The target is an ArnR1-like winged helix-turn-helix domain-containing protein from Nitrososphaera viennensis.

Target sequence: MFHSSDAMSSPETRIGYLARVMKVLIENDGITVTNLAMLSRTNHKRCNVLLARLEQRGFVKIRTKGKRRYVILTERGTTFARRVVEVSQLQFWLCA

Starting antibody Fv, with heavy (HC) and light (LC) chains each numbered sequentially: VH: EVQLQQSGPVLVKPGASVKISCKASGYNFLLSSMHWVRQSNGKSLEWIGRIYPVNGNKSYKHNFKDKASLTVDKSSSTAYMELHSLTSEDSAVYYCARGRLSYWGQGTTLTVSS VL: QAVVTQESALTTSPGETVTLTCRSSTGAVADVFSSNWVQEKPDHLFTGLIAGTSNRNPGVPARFSGSLIGDKAALTITGAQTEDEAIYFCALLEFDIYVFGGGTKLTVL

Folding the sequences together gives this model.
Amino acid sequence: MFHSSDAMSSPETRIGYLARVMKVLIENDGITVTNLAMLSRTNHKRCNVLLARLEQRGFVKIRTKGKRRYVILTERGTTFARRVVEVSQLQFWLCA
Amino acid sequence: EVQLQQSGPVLVKPGASVKISCKASGYNFLLSSMHWVRQSNGKSLEWIGRIYPVNGNKSYKHNFKDKASLTVDKSSSTAYMELHSLTSEDSAVYYCARGRLSYWGQGTTLTVSS
Amino acid sequence: QAVVTQESALTTSPGETVTLTCRSSTGAVADVFSSNWVQEKPDHLFTGLIAGTSNRNPGVPARFSGSLIGDKAALTITGAQTEDEAIYFCALLEFDIYVFGGGTKLTVL
């Protein structure tokens, strides 16, 4: 059984979500997970799932101070993020 | 391009307050934090604080917590810094800078003299 | 409180490679989140060169690169040009605040 919120996923929806998060990370250093989720128009749960995958791949660093978790792109992560944003923009121009 | 246009130079007396503006264009104002930095005596830079325009969430360096107040106007894509209880030691050039310190305003000279 | 230290001045010549360094009093720079490099040219003209330790901002010439060297952040100019004469500030990100170094005056003769 799957969550109803996941039932309508599509490649464009997943790329769009990833691009929203990457765009915020490119623009902001030392952002908390809470602010990242808010600026990316997502929730904590979905954001944390993505961040765990990005950290596992070496695309982000996450450090904790007190109860706050801070996120920054690594060098590999910045390259990946720029590519994702670029692809998302090209898809918009071709499909719009 | 990205442009950050700051308000003009200000001359005030000790004890006054002043509000410096930073109008942003050429990017999505809501996706990037806005930072404020000052340069004293043409030498050192001090980071003052940061604001997220989307929700007004802000943080300050400790020594500026009672000196500065950061706000934004989303409809005009303008960030503001109000400086309180000014003394001659607050005389400096004040800058706004986008997100990762990538683009800077032209600076606002503040002179506090008796 | 962290103190961020840079060379006060360096001199180079056109075509030479020069490296500016940045260190923190509280430990190795690799332990901070990020280092940024900002250029100040005459009349208070500030430009961000490097963010995230090694990521060149859009429009910044390829001769500028950022790295970690030992326990320091570094800005390398490969093939310096006369227009690179400027003051260069390092900013270290400690979680969500920046701490600036004192700046390095680079002279290109």
């Amino acid at each position: 059984m799957f969550h109803s919120s996941d039932a309508m996923s599509s490649p464009e929806t997943r790329i769009g979500y990833l691009a929203r998060v990457m765009k915020v990370l490119i623009e902001n250093d030392g952002i908390t997970v809470t602010n990242l989720a808010m600026l990316s128009r997502t929730n904590h749960k979905r954001c944390n799932v993505l961040l765990a995958r990005l950290e596992q791949r070496g695309f982000v660093k996450i450090r904790t101070k007190g109860k706050r978790r801070y996120v920054i792109l690594t060098e590999r992560g910045t390259t990946f993020a720029r590519r994702v944003v670029e692809v998302s923009q090209l898809q918009f121009w071709l499909c719009a | 391009e990205v442009q950050l246009q700051q308000s003009g130079p200000v001359l005030v007396k000790p004890g006054a307050s002043v509000k410096i503006s930073c109008k942003a264009s050429g990017y999505n104002f809501l996706l990037s934090s806005m930072h404020w930095v000052r340069q004293s005596n043409g030498k050192s830079l001090e980071w003052i604080g940061r604001i997220y325009p989307v929700n007004g969430n802000k943080s300050y360096k400790h020594n500026f917590k009672d000196k500065a107040s950061l706000t934004v106007d989303k409809s005009s894509s303008t960030a503001y810094m109000e400086l309180h209880s000014l003394t001659s030691e607050d005389s400096a050039v004040y800058y706004c800078a986008r997100g990762r310190l990538s683009y800077w305003g032209q600076g606002t000279t503040l002179t506090v003299s008796s | 409180q962290a103190v961020v230290t840079q060379e006060s001045a360096l001199t180079t010549s056109p075509g030479e490679t020069v490296t500016l360094t940045c260190r923190s009093s509280t430990g190795a720079v690799a332990d901070v989140f990020s280092s940024n490099w900002v250029q100040e040219k005459p009349d208070h003209l500030f430009t961000g060169l490097i963010a995230g330790t090694s990521n060149r901002n859009p429009g910044v010439p390829a001769r500028f690169s950022g790295s970690l060297i030992g326990d320091k952040a570094a800005l390398t100019i490969t093939g310096a040009q006369t227009e690179d004469e400027a003051i260069y500030f390092c900013a270290l990100l400690e979680f969500d605040i920046y701490v600036f170094g004192g700046g390095t005056k680079l002279t290109v003769l």

All structures here are predicted, and the binding outcomes are computed from them rather than measured.

## Variant 1

Problem: Does HC S33→L/Y52→K with LC R56→Q/D96→E make a better binder?

Solution: No, a far worse one is predicted. In the starting design, our first reference, HC S33 hydrogen-bonds to target N28 and HC Y52 rests on target I31 and N35. The variant cannot be placed reliably, so its contacts offer no explanation.

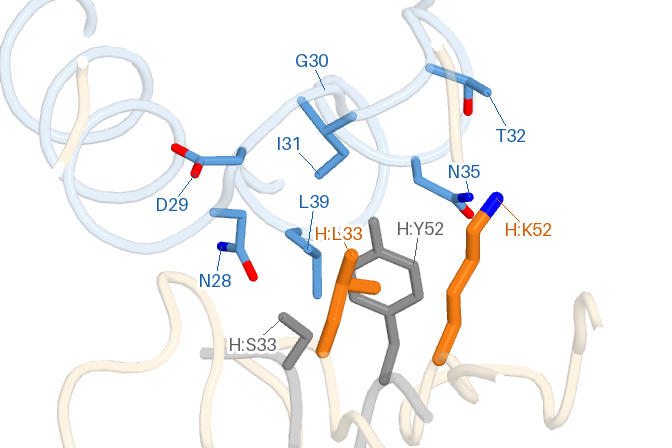
HC Y52→K/S33→L near target N28, I31 and N35, with old side chains gray, new ones orange and target residues blue. Each close-up shows one of several predicted models, with close polar atoms joined by dashes; a bond that most other predictions lack is treated as absent in the text.

## Variant 2

Problem: Is binding worse or better with HC S32→Q/V54→I/R98→G/R100→L?

Solution: Worse, in the model. Target E27 loses its salt bridge to HC R98 and its hydrogen bond to HC S32. Leucine at HC 100 preserves packing but cannot hydrogen-bond to the backbone of target I26. Stripping away these polar partners probably contributes.

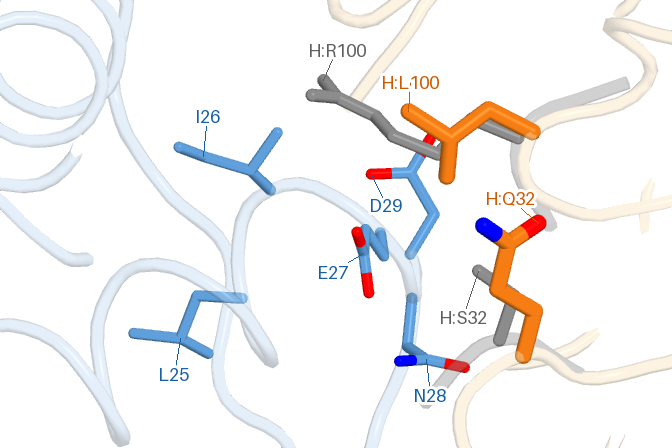
HC R100→L/S32→Q beside target I26 through D29.

## Variant 3

Problem: With HC L30→I/S32→Y and LC F33→K/S34→T, is binding tightened or loosened?

Solution: Loosened, by the look of the prediction. The LC F33 ring lies against target R63, Y70 and I72, whereas lysine finds no stable partner. Tyrosine at HC 32 also trades a hydrogen bond to target E27 for packing. Either loss could matter.

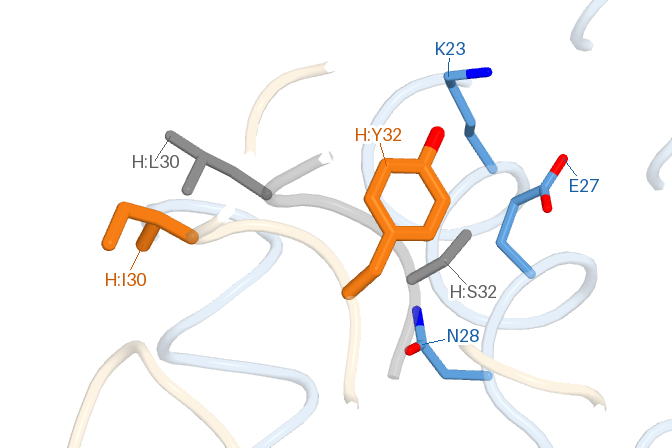
HC S32→Y/L30→I near target K23, E27 and N28.

## Variant 4

Problem: Does HC L31→N/V54→Y with LC V32→E/G52→H improve the binder?

Solution: No, predicted binding is about the same, and the reference stays. LC H52 adds hydrogen bonds to target D29 and the backbone of target L25 and I26. But HC R100 stops packing against target N28 and D29, so gains and losses may cancel.

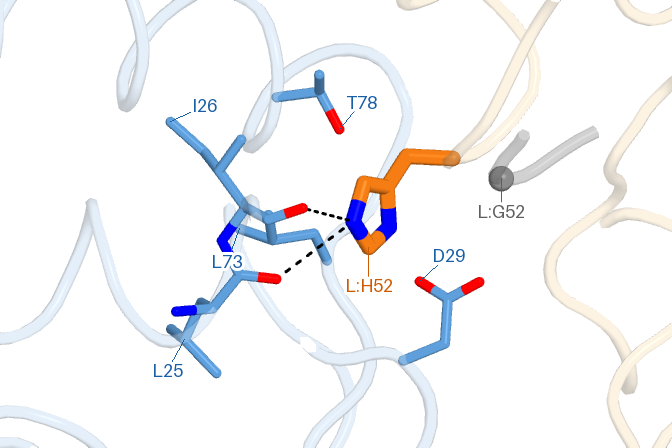
LC G52→H among target L25, I26, D29, L73 and T78.

## Variant 5

Problem: Is binding worse or better with HC Y52→P and LC L93→K?

Solution: Far worse, as computed. Proline gives up tyrosine's packing on target I31 and N35, and HC S33 loses a hydrogen bond to target N28. LC K93 bonds to the backbone of target D29, apparently too little to compensate.

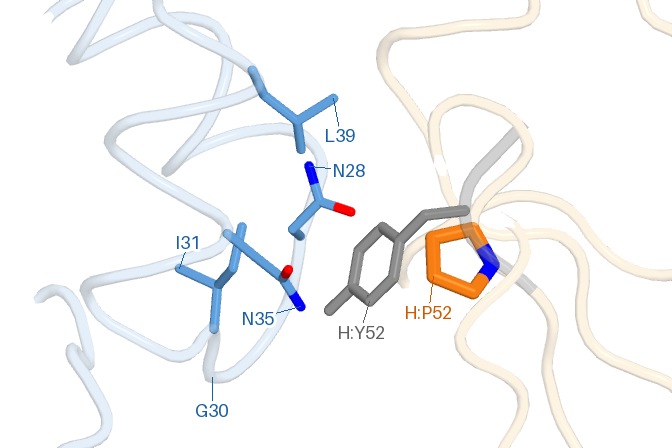
HC Y52→P near target I31, N35 and L39.

## Variant 6

Problem: With LC R56→G/Y98→D, is binding tightened or loosened?

Solution: Loosened, the model suggests. The backbone hydrogen bond from LC 56 to target R82 disappears, perhaps because glycine makes the loop more flexible. LC Y98 only grazes target D29, but an aspartate near that acid may be unwelcome.

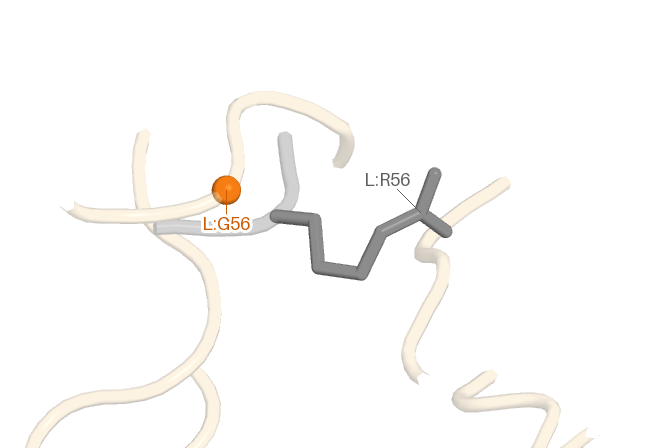
LC R56→G, with no target residue near enough to draw.

## Variant 7

Problem: Does HC Y52→N/R100→L with LC D31→E/D96→F make a better binder?

Solution: No, the prediction is far worse. The swaps remove the ring covering target I31 and N35 and the arginine bonded to the backbone of target I26. No dependable pose emerges, so the cause remains open.

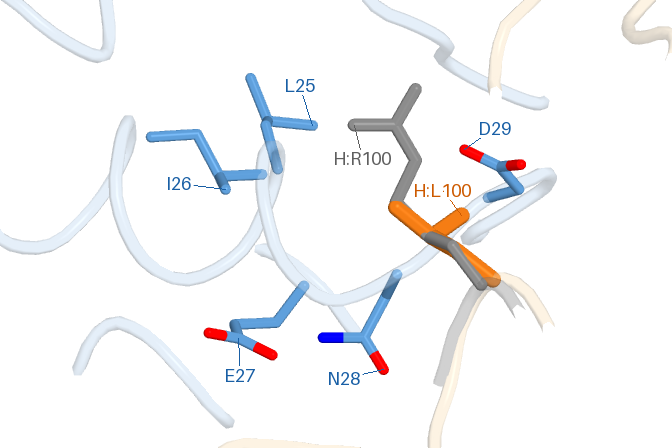
HC R100→L near target L25 through D29, with the variant laid onto the reference's pose.

## Variant 8

Problem: Is binding worse or better with HC L31→I and LC N55→D?

Solution: Better, as predicted, and this becomes the reference. HC I31 keeps the backbone hydrogen bond to target N28 and adds packing against target K23 and V24. LC D55 exchanges a hydrogen bond to target T78 for a salt bridge with target R82. Closer fit and complementary charge may both help.

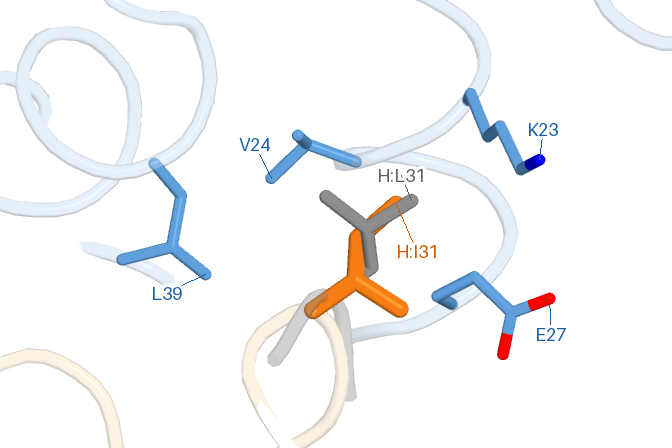
HC L31→I beside target K23, V24, E27 and L39.

## Variant 9

Problem: With LC D31→N/V32→Y/S34→G/D55→N, is binding tightened or loosened?

Solution: Seemingly neither, in the model, so the reference stands. Restoring LC N55 sacrifices the salt bridge to target R82 but brings hydrogen bonds to target T78 and the backbone of target L73 and E75. These, plus new contacts between LC F33 and target K61, may cover the loss.

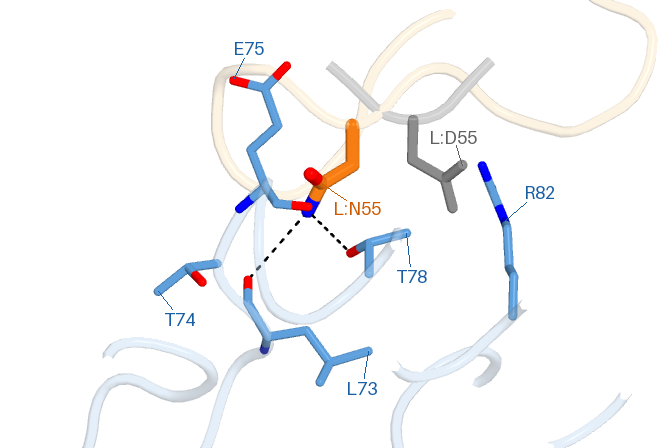
LC D55→N near target L73, E75, T78 and R82.

## Variant 10

Problem: Does HC S33→Y with LC F33→L improve the binder?

Solution: No, it is predicted to be worse. HC Y33 keeps the backbone hydrogen bond to target N28 but replaces serine's side-chain bond with packing, plausibly a poor trade here. LC F33 has no stable contact in this reference, and leucine only brushes target I72.

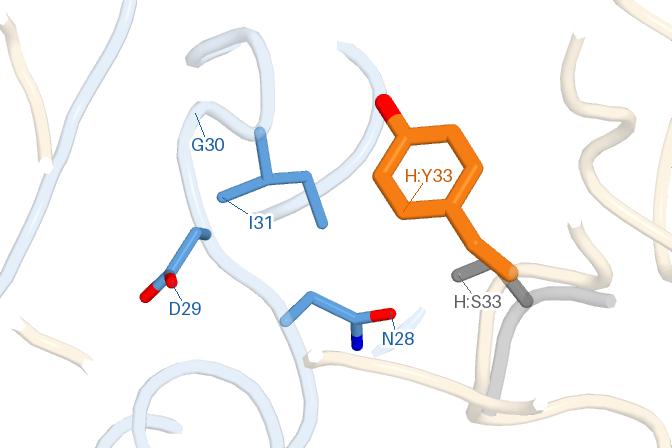
HC S33→Y beside target N28 through I31.

## Variant 11

Problem: Is binding worse or better with LC S34→D/L93→M?

Solution: Worse, by computation. LC S34 rests against target I72, while its replacement puts a negative charge near target D29. Repulsion probably outweighs the extra packing of LC M93 on target G30.

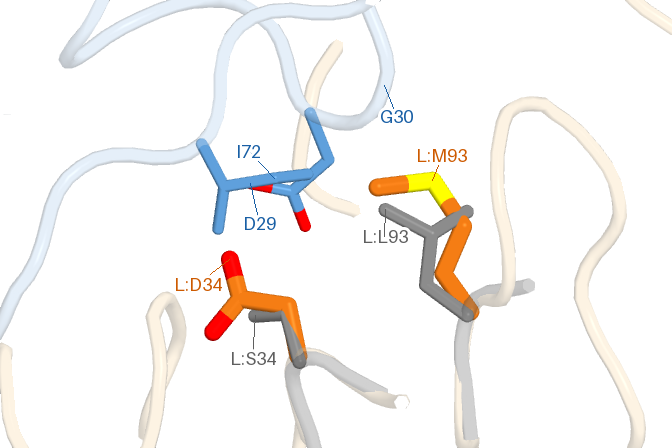
LC L93→M/S34→D near target D29, G30 and I72.

## Variant 12

Problem: With LC N36→R/F95→H, is binding tightened or loosened?

Solution: Greatly loosened, going by the prediction. LC R36 gains a salt bridge to target D29, but HC R100 loses its own, suggesting that the arginines compete. The more polar histidine at LC 95 also loses touch with target T64.

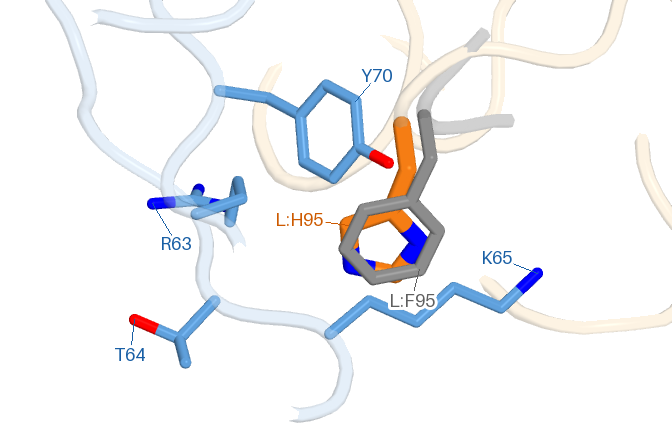
LC F95→H beside target R63, T64, K65 and Y70.

## Variant 13

Problem: Does HC R100→G with LC F95→I make a better binder?

Solution: No, a worse one in the model. Glycine cannot reproduce arginine's packing along target I26 through D29 or its salt bridge to that aspartate, a likely cost. LC I95 still meets target R63, K65 and Y70 but misses target T64.

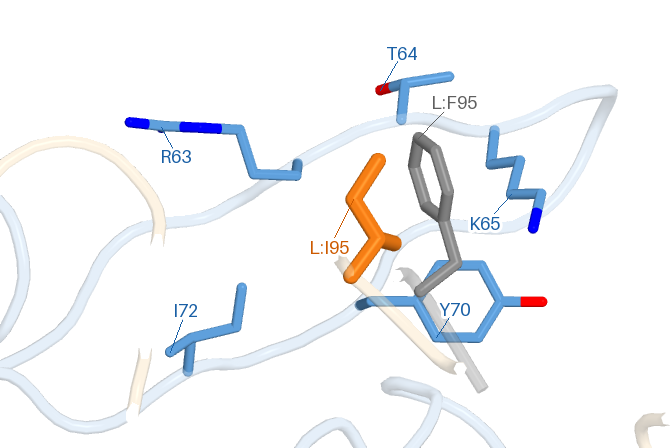
LC F95→I near target R63, T64, K65 and Y70.

## Variant 14

Problem: Is binding worse or better with HC S33→E and LC A30→Y/S54→Y/F95→N?

Solution: Worse, the prediction says. LC N95 hydrogen-bonds to target K65 but forfeits phenylalanine's broad packing. Hydrogen bonds from the HC S33 side chain to target N28 and the LC A30 backbone to target K61 also go, so the blame may be shared.

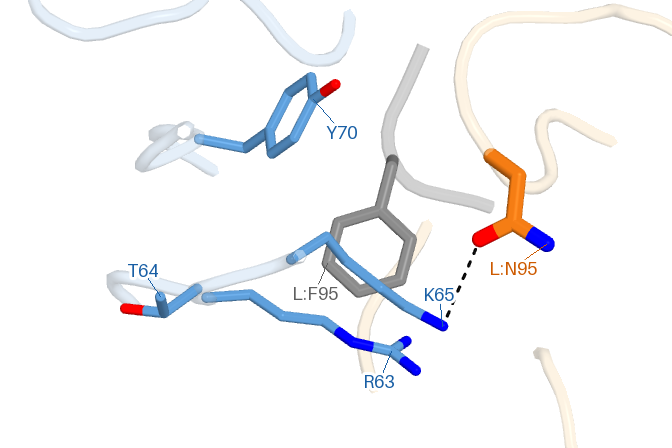
LC F95→N with target R63, T64, K65 and Y70.

## Variant 15

Problem: With LC D31→N/F33→L, is binding tightened or loosened?

Solution: Tightened, by the look of the model, giving a new reference. LC L33 settles against target R63, Y70 and I72, where phenylalanine no longer holds steadily, and LC N31 keeps the backbone hydrogen bond to target R63. The regained packing probably helps, though the same leucine lacks it in variant 10, so its companions seem to matter.

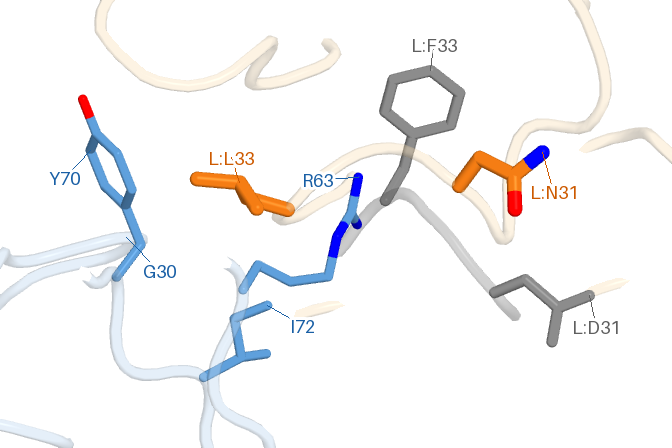
LC F33→L/D31→N near target R63, Y70 and I72.

## Variant 16

Problem: Does HC S33→Y/Y52→L/N57→E with LC S34→G improve the binder?

Solution: Yes, predicted binding improves, and these swaps are kept. HC Y33 now packs against target I31 and hydrogen-bonds to target N35, unlike in variant 10. The smaller HC L52 may make room for it, leaving target I31 while still touching target N35 and L39. HC E57 adds a hydrogen bond to target N35 and a salt bridge to target R68, while LC G34 gives up serine's contacts with target D29. No swap can take sole credit.

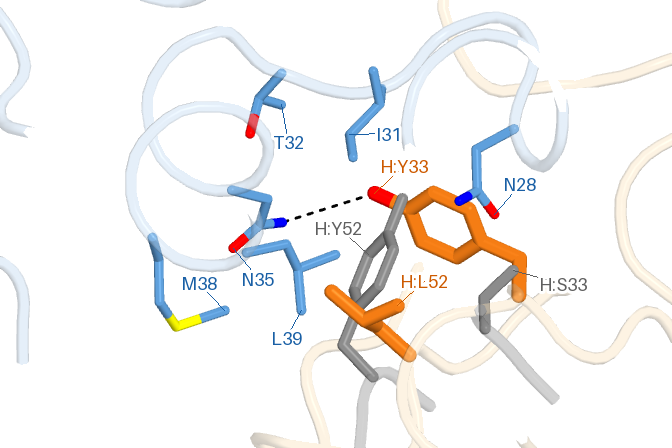
HC Y52→L/S33→Y among target N28, I31, N35 and L39.

## What the predictions favor

Variant 16 is the overall best, predicted to bind far better than the start. It carries HC L31→I/S33→Y/Y52→L/N57→E and LC D31→N/F33→L/S34→G/N55→D.

Final sequence: VH: EVQLQQSGPVLVKPGASVKISCKASGYNFLISYMHWVRQSNGKSLEWIGRILPVNGEKSYKHNFKDKASLTVDKSSSTAYMELHSLTSEDSAVYYCARGRLSYWGQGTTLTVSS VL: QAVVTQESALTTSPGETVTLTCRSSTGAVANVLGSNWVQEKPDHLFTGLIAGTSDRNPGVPARFSGSLIGDKAALTITGAQTEDEAIYFCALLEFDIYVFGGGTKLTVL

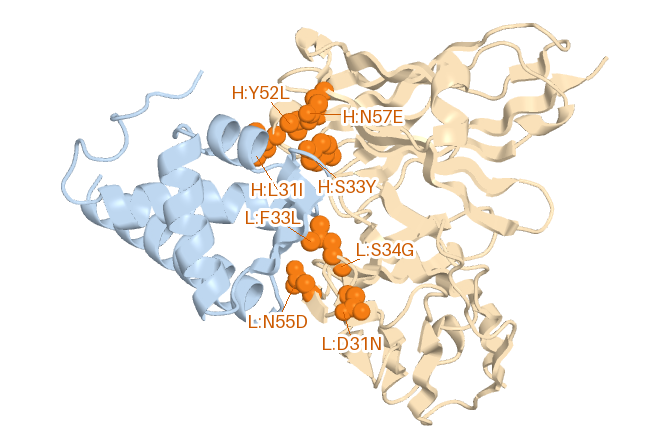
The final complex, with the target pale blue, the binder pale orange and side chains changed from the start as orange spheres.

The predictions favor matched charges: arginines at HC 98 and 100 for target E27 and D29, and acids at HC 57 and LC 55 for target R68 and R82. Asparagine also appears workable at LC 55.

They also favor hydrophobic packing, with LC L33 and F95 covering the patch around target R63 and Y70. Around target N28, I31, N35 and L39, they prefer isoleucine at HC 31 and tyrosine at HC 33 paired with leucine at HC 52.

Because every swap has companions, the warnings are inferences. The predictions disfavor removing the HC 98 and 100 arginines, placing lysine, proline or asparagine at HC 52, replacing LC F95, and approaching target D29 with an acid or a competing arginine at LC 36.